Designing a minibinder against a Streptomyces DUF7638 protein

The target was a DUF7638 domain-containing protein from an unclassified Streptomyces.

Target sequence: MIGNRITSRKADGIRIPGTWRHAFIRNGGTFFLTDLVIYADGLIDCWGLVTVDEFEQKLRSGWVATDLPEGAEASAHDLASWKFSEPRTWLTPELLLAEVRDTIDQLNGRPDSTARCLAAVDVFLVDRTEDNRAAVHAAYLAIAKTQRRYALGDMDRKDWPDFERAG

Starting binder sequence: QSEEFEFRFGDDDDDDDFDDEELEEMAEEILDAIAKDFGLDEEQREELSELIMSIMKMFKTSFTITIKKQ

The two are predicted to dock like this:
């Protein structure tokens, strides 16, 4: 599934790799379930190419919607329309933005938020200062909430009590 | 022509997220129900599968799907 969402665009004769996911765009009282394309150069196509800062503003205004009201209707091109009842979501603007930033890092072969958190844990396990503990806590909170349950894979959370209690 | 299908996920006593395998199985059940009453080509089925999985990953919700056929 994840590997099937690869795409690219051409800019000035250069192929820029990207990946896509679905997102909701709110236009007045109408929602659209559409493609959100995230590119390695940090641009996002959400009915037009924008920077990460511009994308953050679209999230803040609710134009890129992460929540749906009761009875919301959304269309997906000419294929389908949805009507939602009792929608409850884990997604927030902050979590979607974090996912976008992680995707850009991944596309560039850079460590993402999970990798940065694991690196911070490694440092803390070698040198158990309060500064290093705080760094683990901050790195953990930077992981998108939907990814946190998988972030520390083989590490049991009960073997990790000091990080959880620091919050 | 259009057909409506109603589905519900995440009942009141549901306390956990579904893993990707569980979500794929649920999406296939929805698509099988749609396909029995409404012709879908392979491209439409793939697109609907992606849409359904995306919705289930973002929300606990009931929904009605209306499929548009040319």
């Amino acid at each position: 599934m994840i590997g099937n969402r690869i795409t690219s665009r051409k800019a000035d004769g250069i192929r820029i790799p990207g990946t896509w996911r679905h997102a909701f765009i709110r236009n007045g009282g109408t929602f659209f379930l559409t493609d959100l394309v995230i590119y390695a150069d940090g641009l996002i196509d959400c009915w037009g190419l924008v920077t990460v800062d511009e994308f953050e503003q679209k999230l803040r205004s609710g134009w890129v919607a992460t929540d749906l009201p009761e009875g919301a209707e959304a269309s997906a091109h000419d294929l389908a329309s949805w009507k939602f009842s009792e929608p409850r979501t884990w997604l927030t603007p902050e979590l979607l933005l974090a996912e976008v930033r992680d995707t850009i890092d991944q596309l560039n072969g850079r460590p993402d938020s999970t990798a940065r958190c694991l690196a911070a844990v490694d440092v803390f396990l070698v040198d158990r200062t309060e500064d290093n503990r705080a760094a683990v806590h901050a790195a953990y909170l930077a992981i998108a909430k939907t990814q946190r349950r998988y972030a520390l894979g083989d590490m049991d959370r009960k073997d990790w009590p000091d990080f959880e209690r620091a919050g | 022509q259009s057909e409506e299908f109603e589905f519900r996920f995440g009942d009141d006593d549901d306390d956990d997220d579904f893993d990707d395998e569980e979500l794929e199985e649920m999406a296939e059940e929805i698509l099988d129900a749609i396909a029995k009453d409404f012709g879908l080509d392979e491209e439409q089925r793939e697109e609907l599968s992606e849409l359904i999985m995306s919705i289930m990953k973002m929300f606990k919700t009931s929904f009605t799907i209306t499929i548009k056929k040319q």

All structures and changes in binding described here were predicted by computer, and none was measured.

With F59W in place, the binder was predicted to underperform the starting sequence. Phe59, in a binder loop, had rested against target Phe24, Asp67, Leu68, Pro87 and Thr89. Tryptophan traded Asp67 and Pro87 for Thr66 and Arg88, and binder Met58 lost touch with target Phe24, suggesting that the larger ring crowded the site. The swap was dropped.

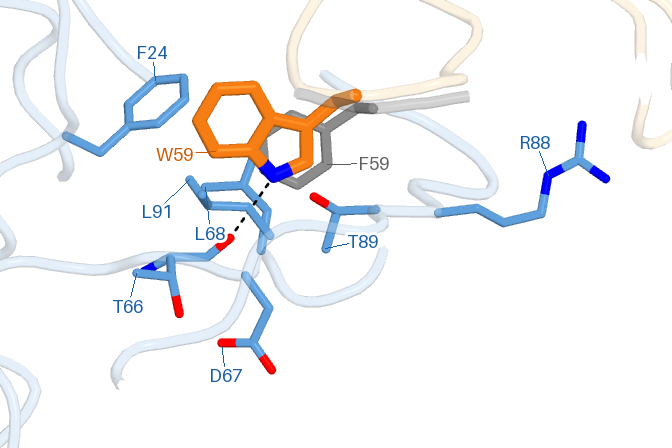
F59W near target Phe24, Leu68, Arg88 and Thr89, with the old side chain in gray, the new one in orange and target residues in blue. Dashes in these pictures mark polar contacts in a single prediction; the text counts only contacts that most of the models share.

I55M+M56W gave a far worse predicted binder. Ile55, on the binder's second helix, had lain against the hydrophobic target residues Leu33, Trp82 and Phe84, whereas Met56 had no lasting contact. The mutant could not be placed reliably on the target. Losing the fit of the isoleucine was a plausible cause, but the bulky tryptophan could also have been responsible.

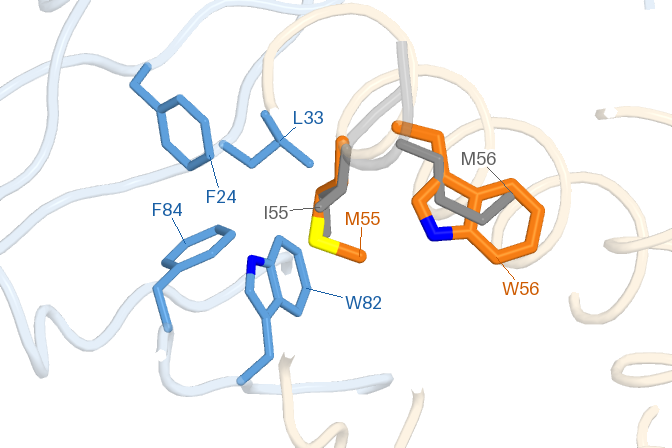
I55M+M56W, shown with target Phe24, Leu33, Trp82 and Phe84.

The computed affinity of the I55L+K68D mutant was far lower than that of the parent sequence, and no dependable complex emerged. Leucine changed the branching of the side chain facing target Leu33, Trp82 and Phe84. Aspartate reversed the charge near the binder's C terminus, where Lys68 had shared a backbone hydrogen bond with target Leu79. Either swap could have done the damage.

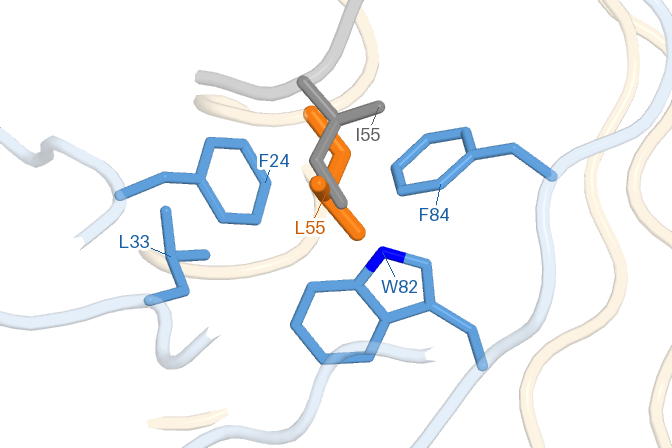
I55L, shown with target Phe24, Leu33, Trp82 and Phe84.

Predicted binding with M58Y+F63E in the binder worsened greatly, leaving the bound arrangement uncertain. Met58, on the second helix, had touched target Phe24 and Leu91, while Phe63, on the second strand, had met target Trp82 and Phe84. A rigid tyrosine may have fitted poorly, and burying glutamate against aromatic rings is generally costly, but the two effects could not be separated.

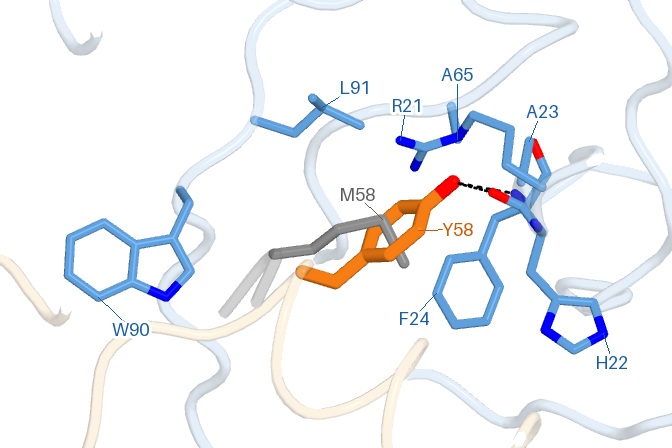
M58Y among target His22, Phe24, Trp90 and Leu91.

With F63Y in place, the binder appeared in the model to match the parent sequence, which was retained. Tyrosine left target Trp82 and Phe84 and only grazed Ser85 and Glu86, and binder Met58 and Thr61 lost hydrogen bonds. However, binder Leu48 now reached target Trp82, and binder Phe59 reached target Phe84, so other side chains may have compensated by covering the aromatic surface.

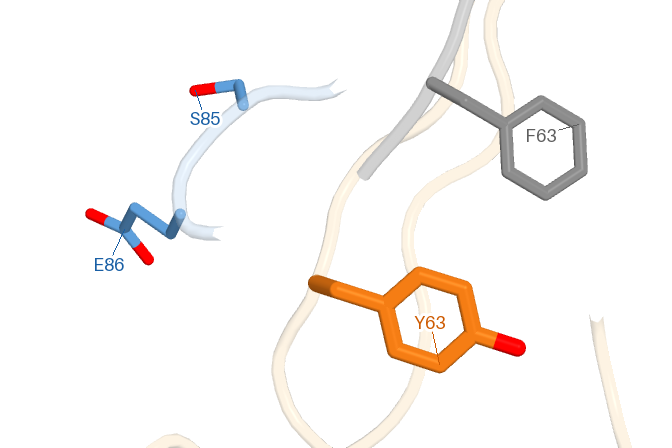
F63Y near target Ser85 and Glu86, with the old binder overlaid on the new pose.

E50S+T64L made a worse binder by prediction. Glu50, on the second helix, had formed a salt bridge with target Arg5 and leaned on Trp20; serine offered only a hydrogen bond to Arg5. Binder position 64, on the second strand, kept its backbone hydrogen bond to target Lys83. The contacts therefore pointed toward the lost charge and reach of glutamate, although neither swap was tried alone.

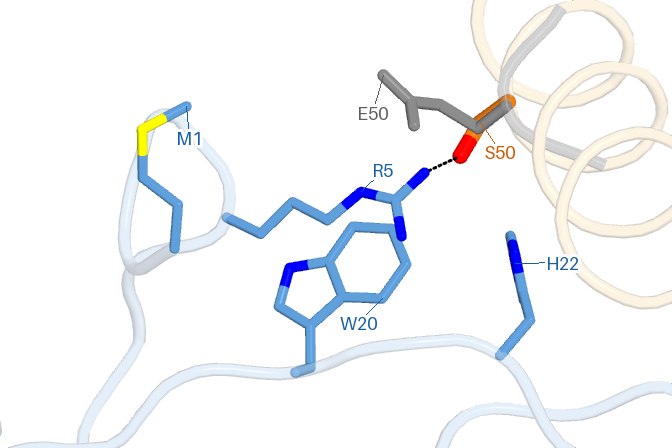
E50S beside target Arg5, Trp20 and His22.

Compared with the parent sequence, the T61V+S62N mutant had a lower modelled affinity. In the loop before the second strand, valine preserved contact with target Phe84 and Pro87 but lacked the hydroxyl that had bonded to the backbone of Ser85. Binder Asn62 kept the backbone pairing with target Ser85 and added a hydrogen bond to Glu86. The missing hydroxyl may have outweighed that gain, though packing also changed elsewhere.

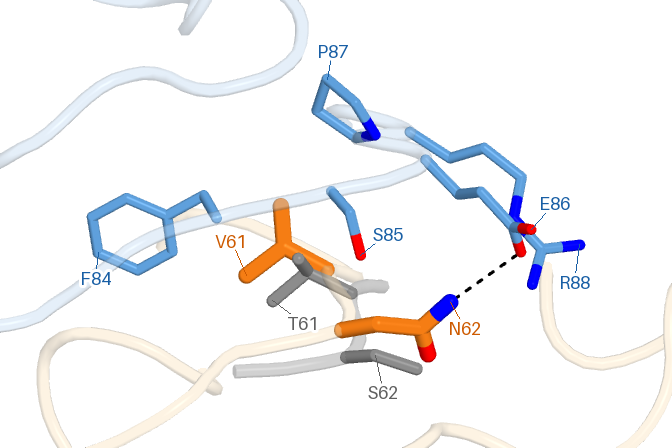
T61V+S62N alongside target Phe84, Ser85, Glu86 and Pro87.

For F59G, the computed verdict was much weaker binding, with no trustworthy placement on the target. Glycine removed the entire side chain that had occupied the space among target Phe24, Leu68, Pro87 and Thr89, and it probably loosened the binder loop too. Together with F59W, this suggested a site that needed filling but had limited room.

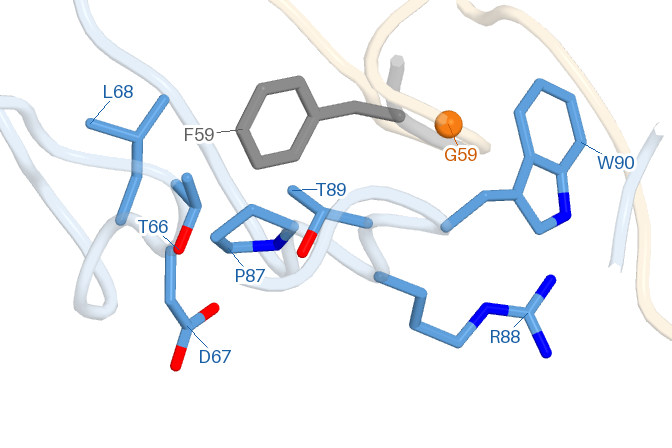
F59G near target Asp67, Leu68, Pro87 and Thr89.

Carrying K68E, the binder was expected to fall far short of the parent sequence, and its bound position was unresolved. Lys68 had engaged target Leu79 through the backbone, which glutamate could also do in principle. A likelier explanation was repulsion from the neighboring target Asp78. That would also fit I55L+K68D, whose result therefore said little about leucine at position 55.

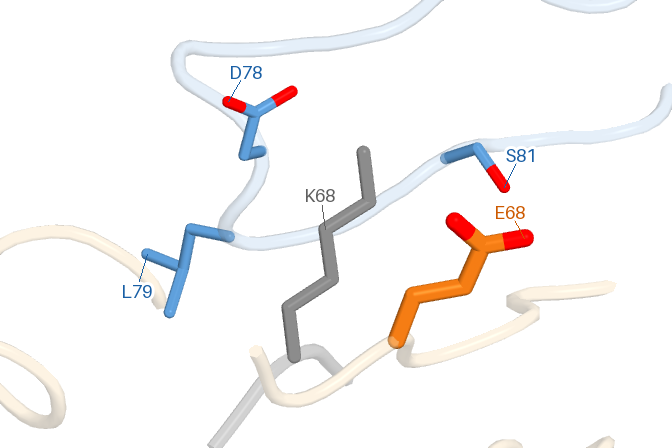
K68E beside target Asp78, Leu79 and Ser81.

E24Q+K60Q+I65P yielded a much poorer binder in the model, with no reliable complex to inspect. Glu24, on the binder's first helix, had made no stable contact. Loop residue Lys60 had paired with the backbone of target Arg88 and lain on Trp90, and strand residue Ile65 had touched target Trp82. Proline was the leading suspect, because it distorts strands and would sit between binder Thr64 and Thr66, both hydrogen-bonded to the target backbone. Its effect was not isolated, however.

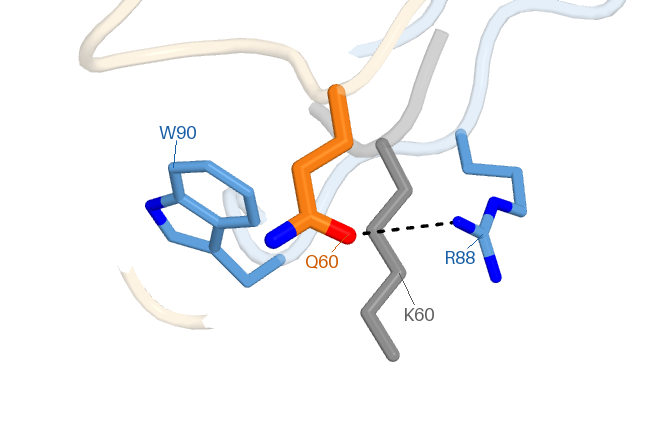
K60Q, shown with target Arg88 and Trp90.

The K68L mutant's predicted affinity was higher than that of the parent sequence. Leucine retained the backbone hydrogen bond to target Leu79 and added packing against Leu79, Ala80 and Ser81. An uncharged, hydrophobic side chain apparently made use of this surface without the repulsion that acidic residues would meet near target Asp78. Positive charge was evidently dispensable here. This mutant replaced the starting design as the parent sequence.

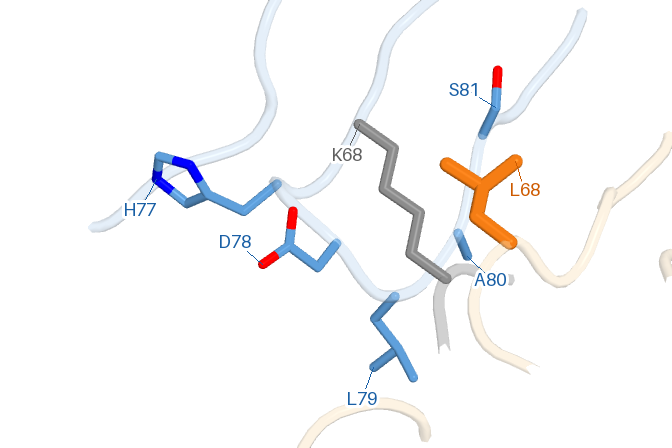
K68L alongside target Asp78, Leu79, Ala80 and Ser81.

Modelled binding worsened with F7E in the binder. Neither residue at this position on the first strand made lasting contact with the target, yet the binder shifted in the complex. Direct contacts did not explain the loss; the phenylalanine may have supported the binder's own fold.

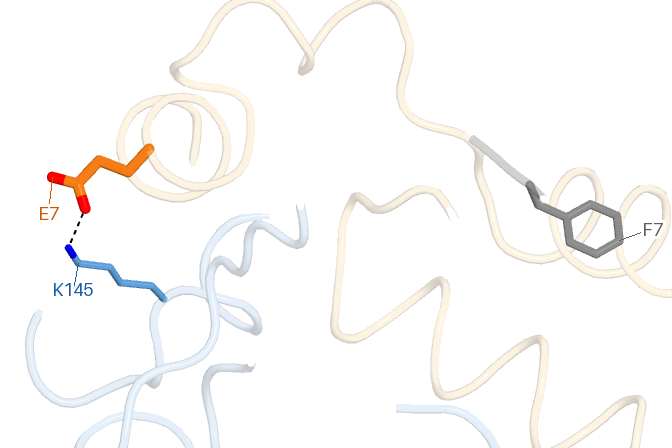
F7E and target Lys145, with the old binder overlaid on the new pose.

With K36A in place, the binder was computed to bind less well than the parent sequence. Position 36 lay on the first helix, and neither lysine nor alanine engaged the target consistently. The contacts offered no explanation, and the lysine stayed.

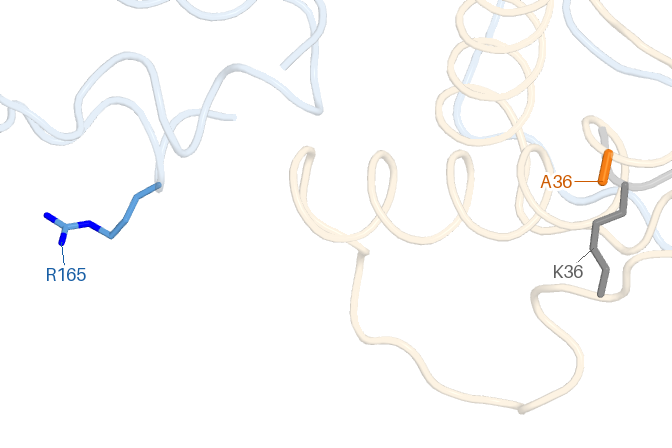
K36A, shown with target Arg165.

D16E+D17P+F59M produced a better predicted binder. In the parent sequence, the binder loop residues Asp16 and Asp17 had no steady partners. Now Glu16 brushed target Trp90 and Arg149, and Pro17 settled against Trp90, as proline rings often do on aromatic faces. Met59 kept target Phe24, Leu68 and Thr89, gave up Asp67 and Pro87, and gained Phe84. The backbone hydrogen bond from binder Met58 also moved from target Thr89 to Trp90.

Flexible methionine may have filled the site that glycine left empty and tryptophan crowded, but the gain could equally have come from the new loop contacts. All three swaps were carried forward with K68L.

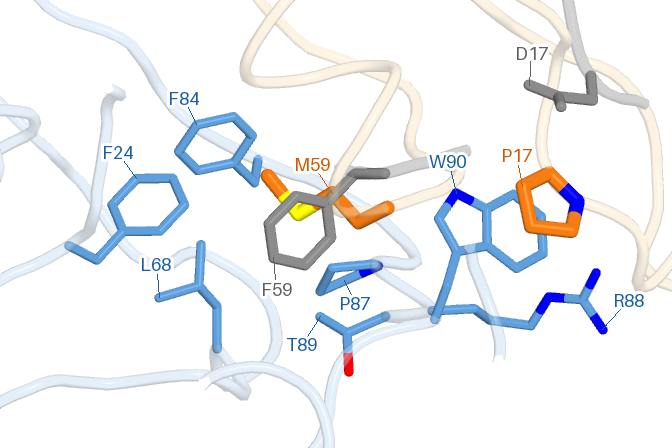
F59M and D17P among target Phe24, Leu68, Phe84, Thr89 and Trp90.

Relative to this new parent sequence, the F18Y+K60H mutant had a higher computed affinity. Binder Phe18 had made no stable contact, whereas Tyr18 reached from its loop to target Trp90. Lys60 had held a positive charge close to that of target Arg88. Histidine, usually neutral, preserved the backbone bond to Arg88 and the contact with Trp90, while adding a hydrogen bond and packing against the arginine. Relief of repulsion and fuller coverage of the tryptophan could both have helped, and the pair entered the parent sequence together.

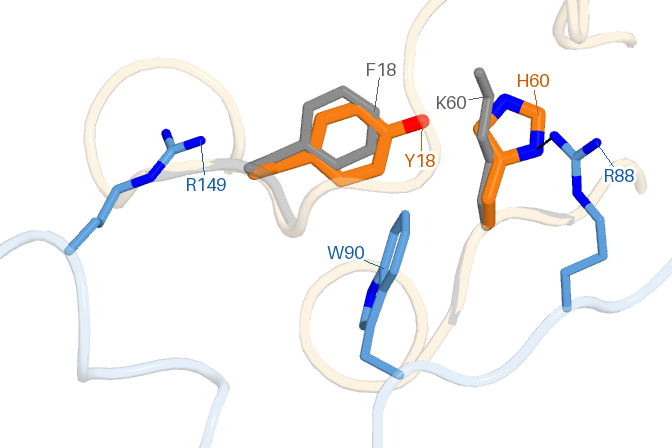
F18Y+K60H near target Arg88, Trp90 and Arg149.

Predicted binding held about steady with D14A. Asp14, in a binder loop, had no regular partner, and alanine only skimmed target Arg88 and Trp90. So little contact presumably offered little to gain, and the swap was not adopted.

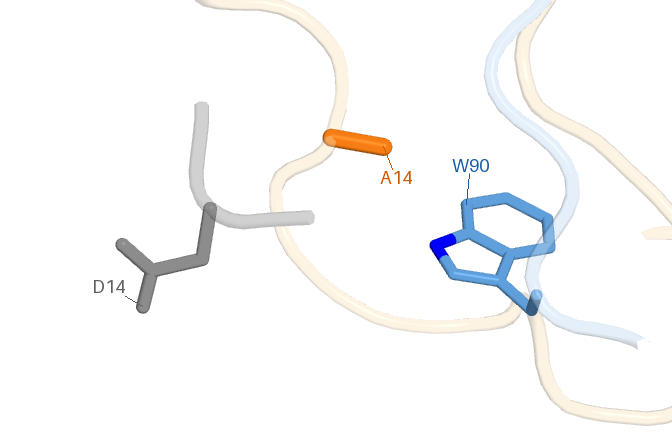
D14A and target Trp90, with the old binder overlaid on the new pose.

With D14A+L51H+S62T in place, the binder was predicted to trail the parent sequence. Leu51, on the second helix, had nestled among target His22, Leu33, Ala76 and Trp82. Histidine lost Trp82, although binder Ile52 picked up contact with it. Thr62 kept the backbone bond to target Ser85 and also rested against it, Ala14 again made only glancing contact, and binder His60 lost its added hydrogen bond to target Arg88. Since D14A alone had changed little, suspicion fell on the other swaps, especially the polar histidine in a largely hydrophobic site.

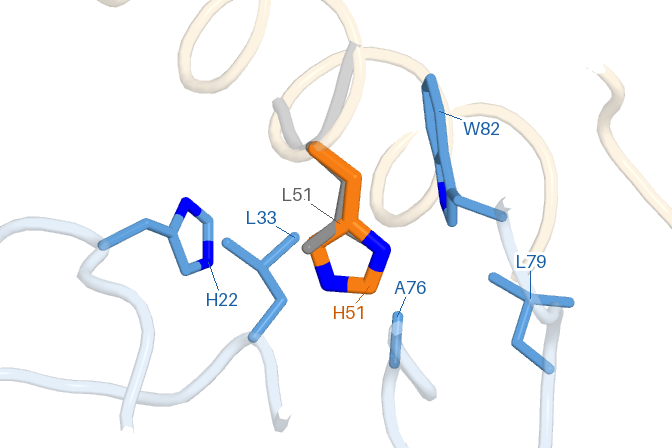
L51H among target His22, Leu33, Ala76 and Trp82.

E16Q+E50D brought essentially no change in modelled binding. Binder Glu16, which by now formed a salt bridge with target Arg149, gave way to a glutamine that hydrogen-bonded to the same residue. Binder Asp50 maintained the salt bridge with target Arg5, as the earlier serine could not. Both arginines thus kept partners, which may explain the tolerance. The parent sequence was left as it was.

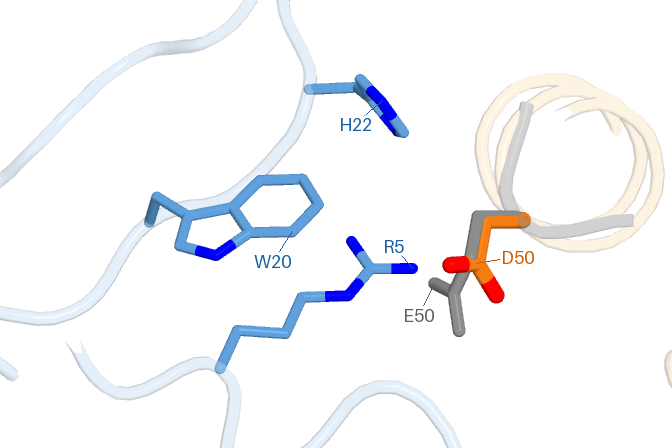
E50D beside target Arg5, Trp20 and His22.

The expected affinity of the K57R mutant was about the same as that of the parent sequence. Lys57, on the second helix, had scarcely reached target Trp90, and arginine brought its positive charge near target Arg5. Any repulsion was apparently too weak to matter, and the swap was not kept.

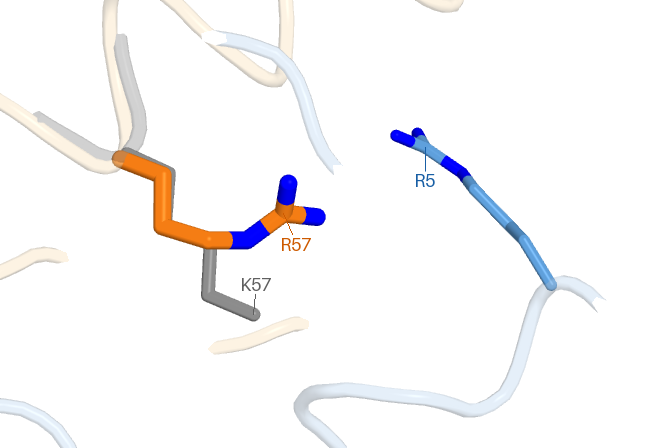
K57R, shown with target Arg5.

The best design overall carried D16E+D17P+F18Y+F59M+K60H+K68L. It was predicted to bind far better than the starting design, and its interface was modelled with confidence.

Final binder sequence: QSEEFEFRFGDDDDDEPYDDEELEEMAEEILDAIAKDFGLDEEQREELSELIMSIMKMMHTSFTITILKQ

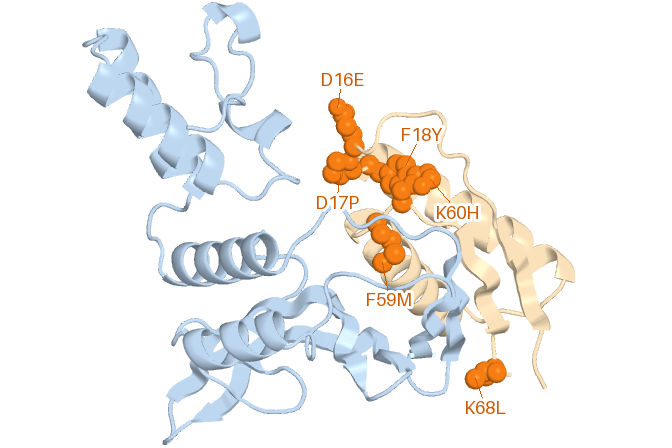
The whole final complex, with the target in pale blue, the binder in pale orange and the side chains that differ from the start as orange spheres.

Taken together, the predictions favored a binder that covered the target's hydrophobic face around Phe24, Leu33, Trp82 and Phe84 while pairing with its adjacent backbone. Binder Leu51, Ile55, Met58, Met59, Phe63 and Ile65 supplied the nonpolar cover. Position 59 suited a moderately large hydrophobic side chain, methionine or phenylalanine, and position 63 tolerated tyrosine. Binder positions 60, 62, 64, 66 and 68 formed backbone hydrogen bonds along the target from Arg88 to Leu79, supported by the hydroxyl of binder Thr61.

Around this core, the predictions favored leucine at binder position 68 and an acidic residue at 50 facing target Arg5. Glutamate or glutamine at binder position 16 could partner target Arg149. Binder Pro17, Tyr18 and His60 gathered around target Trp90, with the histidine also engaging Arg88, although these residues were favored only as parts of combined swaps.

The clearest things to avoid, by prediction, were glycine or tryptophan at binder position 59 and negative charge at 68, along with F7E and K36A outside the interface. On the less certain evidence of combined swaps, the predictions also argued against polar or charged replacements such as L51H and F63E, reshaping positions 55 and 58, removing the charge at 50 or the hydroxyl at 61, and putting proline in the pairing strand.